Editing a minibinder against UPF0434 protein MBELCI_0233

The target was UPF0434 protein MBELCI_0233, from Alphaproteobacteria.

Target sequence: MTDDPNLPGDLPPPPVPPVDPIPDPGPDPRAGRAAFDRRMLEALVCPQTQGPLTYDAERQELVSRAANLAYPIRGGIPVMLADEARALE

Starting binder sequence: GKEKIEILKAKARIIIKVAERIRDKEDKIYIYIFANLLYQVIYLYENKDGGGGEERIERAIRKLEEYADRISNKEIREFLKEIIEIVKKELD

The predicted pose of the binder on its target:
């Protein structure tokens, strides 16, 4: 006999917590090679424009659209010298 | 002028090689930031057209010192301080 007039009676705890399906991340084959910590993007700026950088994980580059340059990332460390950068377009 | 810029660029490339070997996550963060500031200093020296960059370089030096002091590895910290001295001598 339920004694809670505001809820369906005999409420057991949910059999499963309300966990939306969280996909298990499979191993990322690029994670070991990149080593670059994306959290650092907010602390790093393009040296030429002081503007934002976009991380290109496929090329291992930090892209500065304003400077029209892509800076390479070596060993997880950006090399932000114009002499080392790839010109966009 | 140009000789010191090339020395700073060479030092920046060495920082990259040093950073590849760093295992300590916090030291790696601080060296990222140090390197980014150094790249900004190099750019300011390369684009010094009639002045206006000295105050920005002085602020960058203070930040470079702050982040070098946060490095726990003594050999790396001393190496970064040598770079800061090169930057400071250019301003004299």
């Amino acid at each position: 006999m339920t004694d809670d007039p505001n809820l369906p009676g005999d409420l057991p705890p949910p059999p499963v917590p309300p966990v939306d399906p969280i996909p298990d991340p499979g191993p990322d084959p690029r994670a070991g090679r990149a080593a670059f910590d994306r959290r650092m993007l907010e602390a790093l700026v393009c040296p030429q424009t002081q503007g934002p950088l976009t991380y290109d994980a496929e090329r291992q580059e930090l892209v500065s659209r304003a400077a029209n340059l892509a800076y390479p990332i070596r060993g997880g460390i950006p090399v932000m010298l114009a002499d080392e950068a790839r010109a966009l377009e | 002028g140009k000789e010191k810029i090339e020395i700073l660029k060479a030092k920046a490339r060495i920082i990259i090689k040093v950073a590849e070997r760093i295992r300590d996550k916090e030291d790696k963060i601080y060296i990222y930031i140090f390197a980014n500031l150094l790249y900004q200093v190099i750019y300011l020296y390369e684009n010094k057209d009639g002045g206006g960059g000295e105050e920005r370089i002085e602020r960058a030096i203070r930040k470079l010192e702050e982040y070098a002091d946060r490095i726990s590895n003594k050999e790396i910290r001393e190496f970064l301080k040598e770079i800061i001295e090169i930057v400071k001598k250019e301003l004299d």

All structures here were computed, and every statement about binding rests on a prediction rather than a measurement.

Variant 1 made the edits E20->V in the binder's first helix and K28->M, N36->F and Y39->K in its second. It scored below the starting design, which remained the parent sequence. The model could not place either binder on the target with confidence, so there were no reliable contacts to explain the difference.

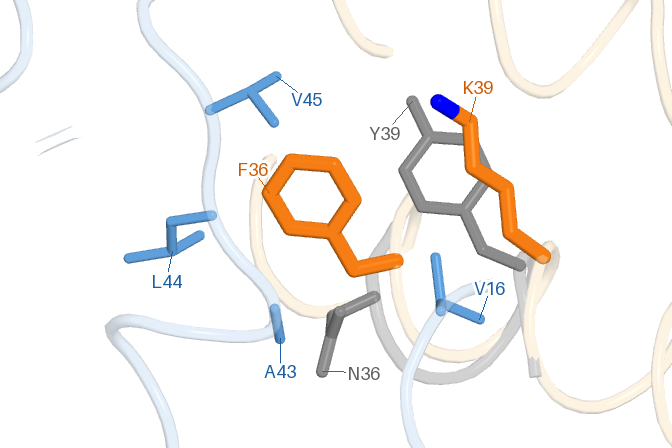
N36->F and Y39->K with target V16, A43, L44 and V45, the parent overlaid on the variant's pose, with old side chains gray, new ones orange and target residues blue. Dashes in these pictures mark polar contacts in a single prediction; the text goes by what most predictions agree on, which may be fewer bonds.

Variant 2 combined K9->E in helix 1 with Y39->L in helix 2, and was predicted to weaken binding. One edit reversed a charge and the other replaced an aromatic ring with a smaller aliphatic group. The binding position stayed uncertain, and neither was kept.

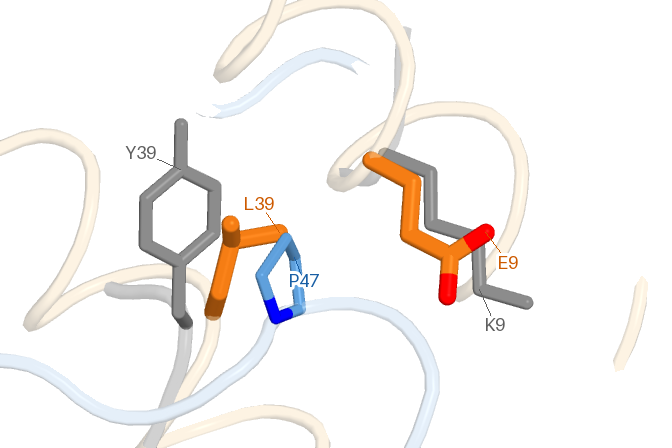
Y39->L and K9->E with target P47, the parent overlaid on the variant's pose.

Variant 3, with K9->R and N36->V, was less likely to bind, by the model. It retained the positive charge in helix 1 and removed a polar amide from helix 2, but again yielded no dependable complex.

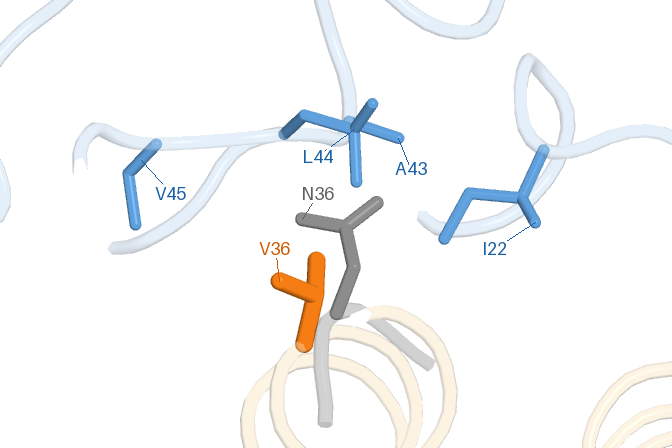
N36->V with target I22, A43, L44 and V45, the parent overlaid on the variant's pose.

Variant 4 paired R13->D with N36->E, for a predicted loss. Both edits made the binder more negative. That might be unwelcome near an acidic target, although without a settled pose no particular repulsion could be identified.

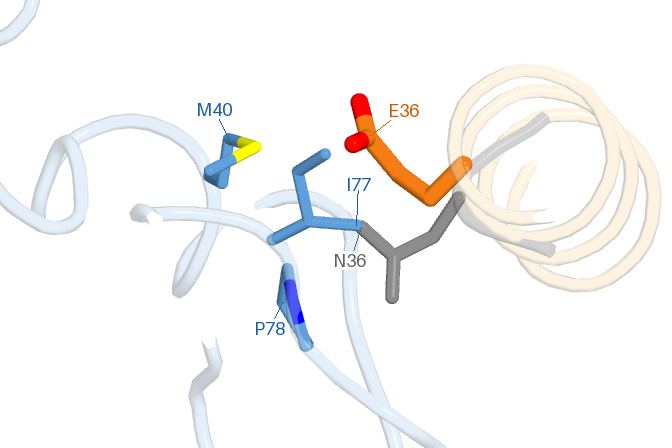
N36->E with target M40, I77 and P78, the parent overlaid on the variant's pose.

Variant 5 carried I16->Y in helix 1 and K28->Q, I29->V and N36->I in helix 2. Together they were expected to hurt. The binder's placement remained unresolved, so the result said little about any one of these side chains.

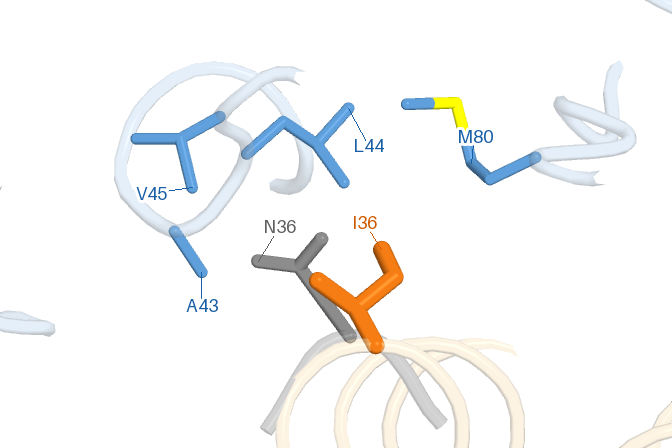
N36->I with target A43, L44, V45 and M80, the parent overlaid on the variant's pose.

Variant 6 changed neighbors in helix 1, A19->D and E20->P, and scored below the parent sequence. Proline lacks the backbone hydrogen-bond donor that a helix relies on, and aspartate is also a poor helix former. Strain on the helix was a possible cause, with no trustworthy contacts to offer another.

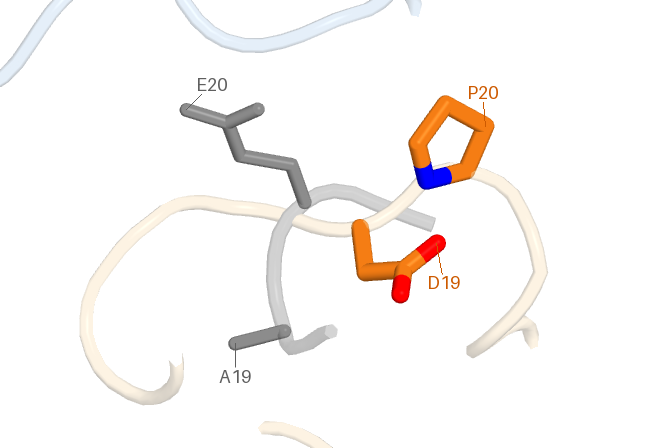
E20->P and A19->D, the parent overlaid on the variant's pose, with no target residue near enough to draw.

Variant 7 introduced Y39->P and Q40->N into helix 2 and was predicted to weaken binding. A proline inside this helix may have distorted it, but the docking was too uncertain to interpret.

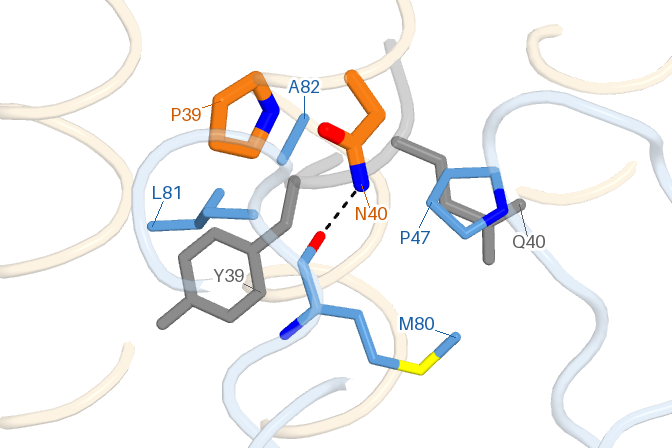
Y39->P and Q40->N with target P47, M80, L81 and A82, the parent overlaid on the variant's pose.

Variant 8 made R13->D and E20->A, both in helix 1, and was less likely to bind, by the model. As with the earlier charge reversal at binder position 13, no clear binding mode emerged. The starting design was still the parent sequence.

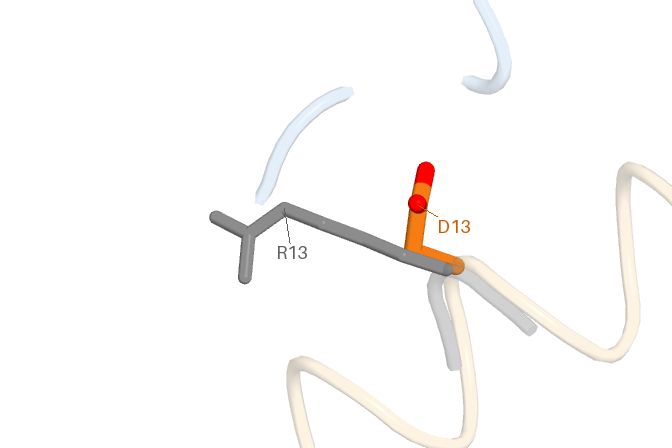
R13->D, the parent overlaid on the variant's pose, with no target residue near enough to draw.

Variant 9 made K28->L and Y32->V, a turn apart on helix 2, and produced a large predicted gain. The model now placed the binder with confidence. Binder L28 lay against target M40 and I77, while binder V32 nestled among target M40, L44, I77 and P78. These target residues form a nonpolar patch, which plausibly suited leucine and a compact valine better than a charged lysine and a bulky tyrosine. The edits came together, so neither could be credited alone. Both were carried forward in the new parent sequence.

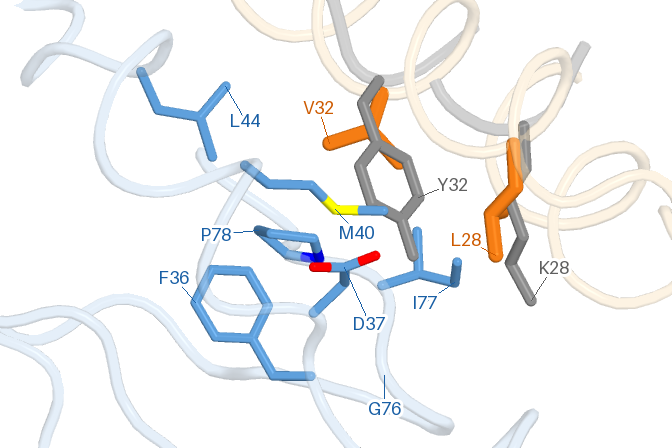
Y32->V and K28->L with target F36, D37, M40, L44, G76, I77 and P78.

Variant 10 combined R13->K and R21->Y in helix 1 with L28->F and Y43->F in helix 2, and scored far below the parent sequence. Binder K13 kept the arginine's contact with target L81 and its salt bridge to target E84. Binder position 21 had no consistent partner before or after. Binder F28 still met target M40 and I77, and binder F43 added target P47 to the tyrosine's contact with target Q48. However, the binder moved, and its I29 lost target M40. The larger ring at position 28 may have displaced that end of the helix, but the mostly preserved contacts did not account for so large a drop.

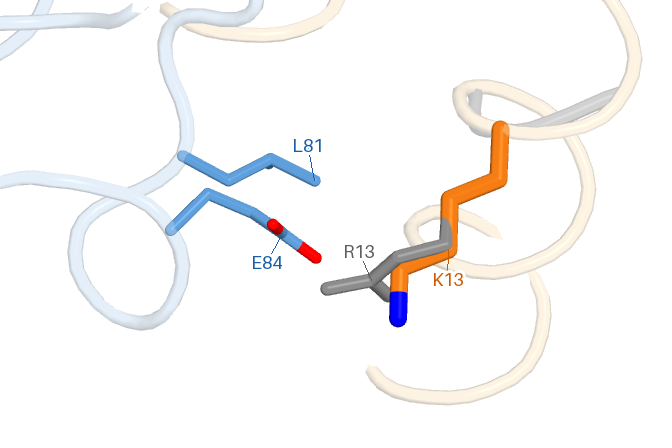
R13->K with target L81 and E84, the parent overlaid on the variant's pose.

Variant 11 carried A19->R, I33->K, Y39->F and R56->K, and was much less likely to bind, by the model. It no longer had a well-defined place on the target. In the parent sequence, binder A19 had rested on target I77 and binder I33 on target A43. Binder Y39 had covered target P47, M80 and L81, and R56 in helix 3 had only grazed target Q50. Putting long, charged side chains at the two nonpolar contacts, positions 19 and 33, seemed a likelier cause than the two conservative edits, though none was tested alone.

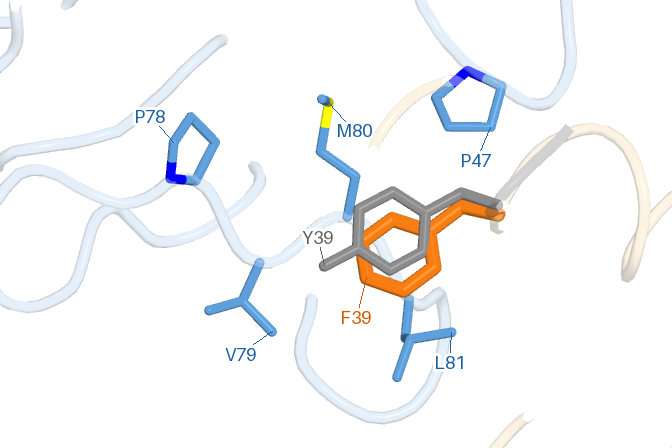
Y39->F with target P47, P78, V79, M80 and L81, the variant overlaid on the parent's pose.

Variant 12 made Y30->N and Y39->L in helix 2 and was predicted to strengthen binding. Binder position 30 made no lasting target contact with either side chain. Binder L39 touched the same target residues as the tyrosine, P47, M80 and L81, so this nonpolar site did not require a ring. Elsewhere, binder I29 gained target D37 and binder Q40 gained target V45. Leucine may have let the helix settle closer, although an indirect effect of N30 was also possible. Y39->L had been part of a predicted loss in variant 2, but with a different partner edit and no established pose. Both edits joined the parent sequence.

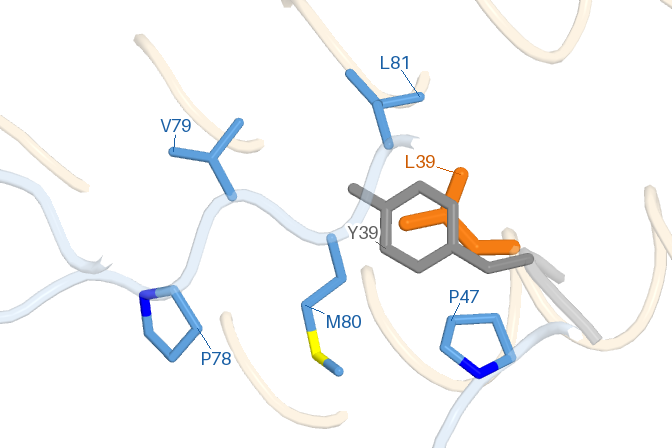
Y39->L with target P47, P78, V79, M80 and L81.

Variant 13, with Y43->L in helix 2 and F79->Y in helix 4, was expected to hurt. Binder L43 lay on target P47 and Q48 as the tyrosine had, and binder position 79 stayed out of regular contact. The binder repositioned, and its I16 picked up target L81. A flat ring may have fitted this target loop better than leucine, but the contacts gave no clear reason for the loss.

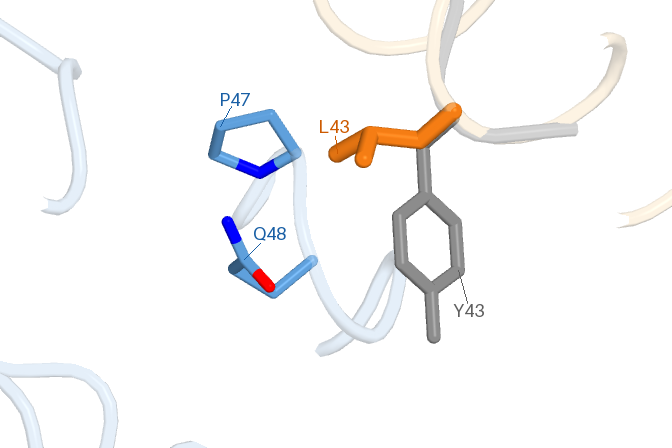
Y43->L with target P47 and Q48, the parent overlaid on the variant's pose.

Variant 14 made I16->V and R21->Q in helix 1 and L39->I and Q40->T in helix 2, and scored below the parent sequence. Binder I16 had packed against target V79, whereas the shorter valine only brushed target I77 and V79. Binder Q21 lost the arginine's faint contact with target P25 and G26. Binder I39 retained all the leucine's partners, while binder T40 kept target P47 but traded target V45 for Q50. Shortening side chains at the edges of the nonpolar surface probably loosened the fit.

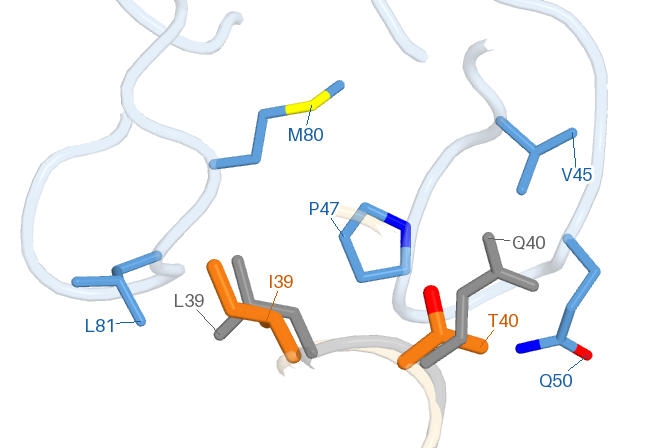
L39->I and Q40->T with target V45, P47, Q50, M80 and L81.

Variant 15 brought together I16->Y, I29->F, Y43->H and the loop edit S72->K, for a predicted gain. Where isoleucine had reached only target V79, binder Y16 spread across target I77, V79 and L81 and hydrogen-bonded to the backbone of target M80. Binder F29 kept target D37 and M40 and added R39. Binder H43 stayed on target P47 and Q48 and gained a hydrogen bond to the backbone of the latter. Binder position 72 remained away from the interface.

The pose also changed. Binder I33 gained target L44, binder V32 lost it, binder L28 lost target M40, and binder R56 lost a hydrogen bond to target Q50. The broader packing and new backbone bonds apparently outweighed those losses, since rings with polar groups can both cover a loop and pair with its exposed backbone. No single edit was isolated, and I16->Y had not rescued the poorly docked variant 5. All four edits passed into the parent sequence.

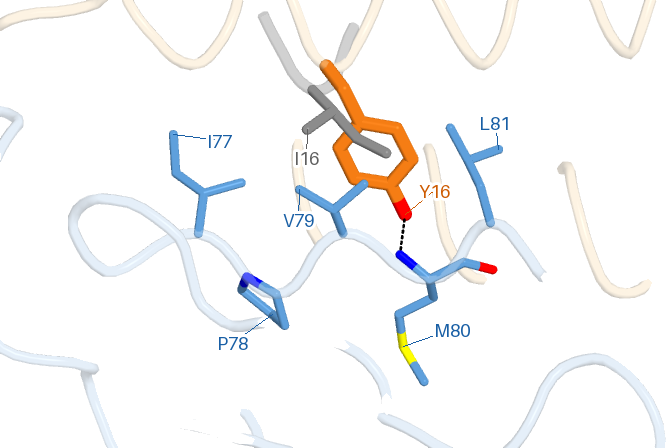
I16->Y with target I77, P78, V79, M80 and L81.

Variant 16 paired E20->A with L44->F and scored about level with the parent sequence. Binder E20 had skimmed target A31 and I77, and alanine kept only the light touch on I77. Binder position 44 had no stable partner either way. The binder shifted and its V32 regained target L44, with no net predicted benefit. Both edited positions appeared peripheral, and the edits were not kept.

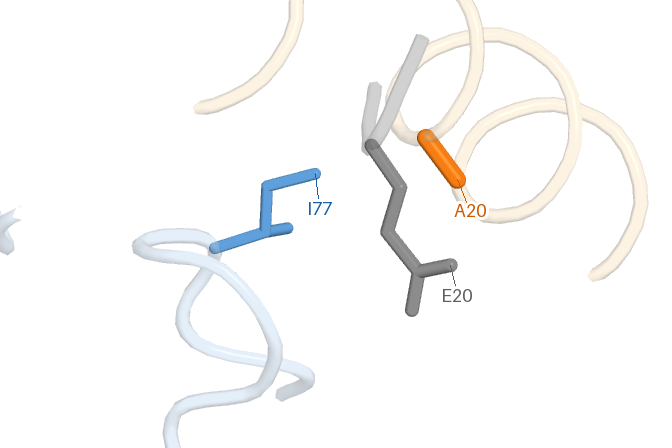
E20->A with target I77.

Variant 17 carried I7->F, A19->E, K25->L and L28->F, and was predicted to weaken binding sharply. Binder position 7 stayed clear of the target, and binder L25 made only a glancing new contact with target R39. Binder E19 pressed on target I77, which alanine had scarcely reached. Binder F28 added target R33 and M40 to the leucine's contact with I77. As the pose moved, target L44 passed from binder I33 to binder V32. More contact did not mean a better predicted fit: a carboxylate against isoleucine is costly to desolvate, and the phenylalanine may have crowded its site. L28->F had now appeared in two large losses, each time with other edits.

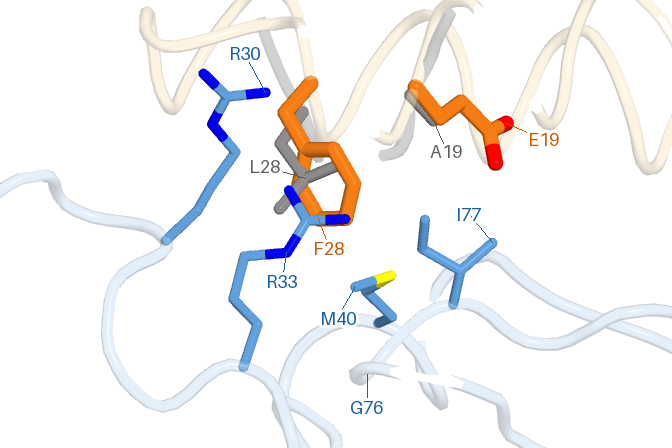
L28->F and A19->E with target R30, R33, M40, G76 and I77.

Variant 18 made L39->A in helix 2 and E82->Y in helix 4, and was less likely to bind, by the model. Binder A39 kept target P47 but could not reach the leucine's other partners, M80 and L81. Binder E82 had sat near the like-charged target D10, and tyrosine replaced that pairing with packing on target P14. In the altered pose, binder K9 formed a salt bridge with target D83 and binder A12 met target L81, while binder F29 lost target R39 and binder Q40 lost target V45. Leaving the nonpolar site at position 39 underfilled probably cost more than the new contacts returned.

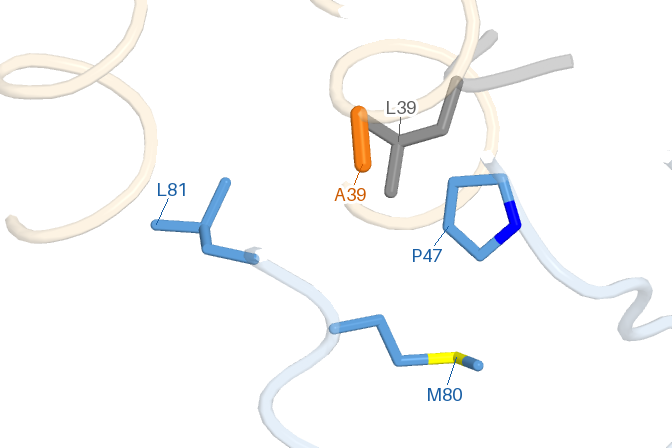
L39->A with target P47, M80 and L81.

The best design overall was variant 15, which scored far above the start and had a confidently modelled interface. It carried I16->Y, K28->L, I29->F, Y30->N, Y32->V, Y39->L, Y43->H and S72->K.

Final binder sequence: GKEKIEILKAKARIIYKVAERIRDKEDLFNIVIFANLLLQVIHLYENKDGGGGEERIERAIRKLEEYADRIKNKEIREFLKEIIEIVKKELD

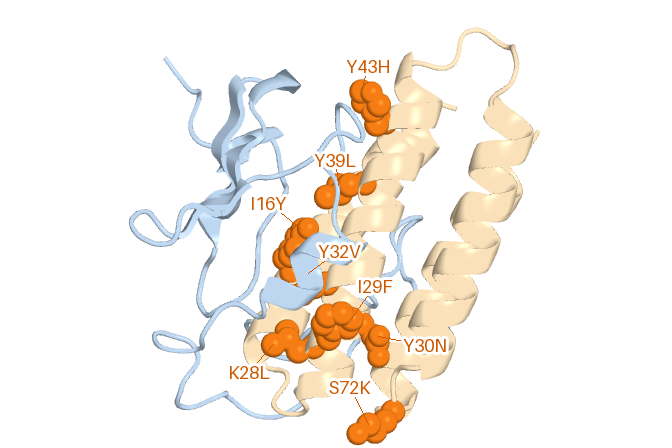
The whole final complex, with the target pale blue, the binder pale orange and side chains that differ from the start as orange spheres.

For this target, the predictions favored a nonpolar face along binder helix 2, supported by helix 1. Moderately sized aliphatic side chains suited its center: binder L28 on target I77, V32 on target M40 and P78, I33 on target A43 and L44, and L39 on target P47, M80 and L81. Rings were favored around it, with binder F29 on target D37, R39 and M40, and binder Y16 and H43 combining packing with hydrogen bonds to the backbone of target M80 and Q48, respectively.

The favored design also kept several original polar residues. Binder N36 lay on target L44 and bonded to the backbone of target V45, and binder Q40 covered target V45 and P47. Binder R13 formed salt bridges with target D83 and E84, suggesting a positive charge belongs there, while binder R21 rested on target D24 and P25. Binder E82 near target D10 remained a possible repulsion.

The predictions argued against charged residues at binder positions 19 and 33, phenylalanine at 28, a return to the lysine and tyrosine pair at 28 and 32, shorter side chains at 16, 39 and 40, and proline within the contacting helices. Each caution was inferred from edits made in combination.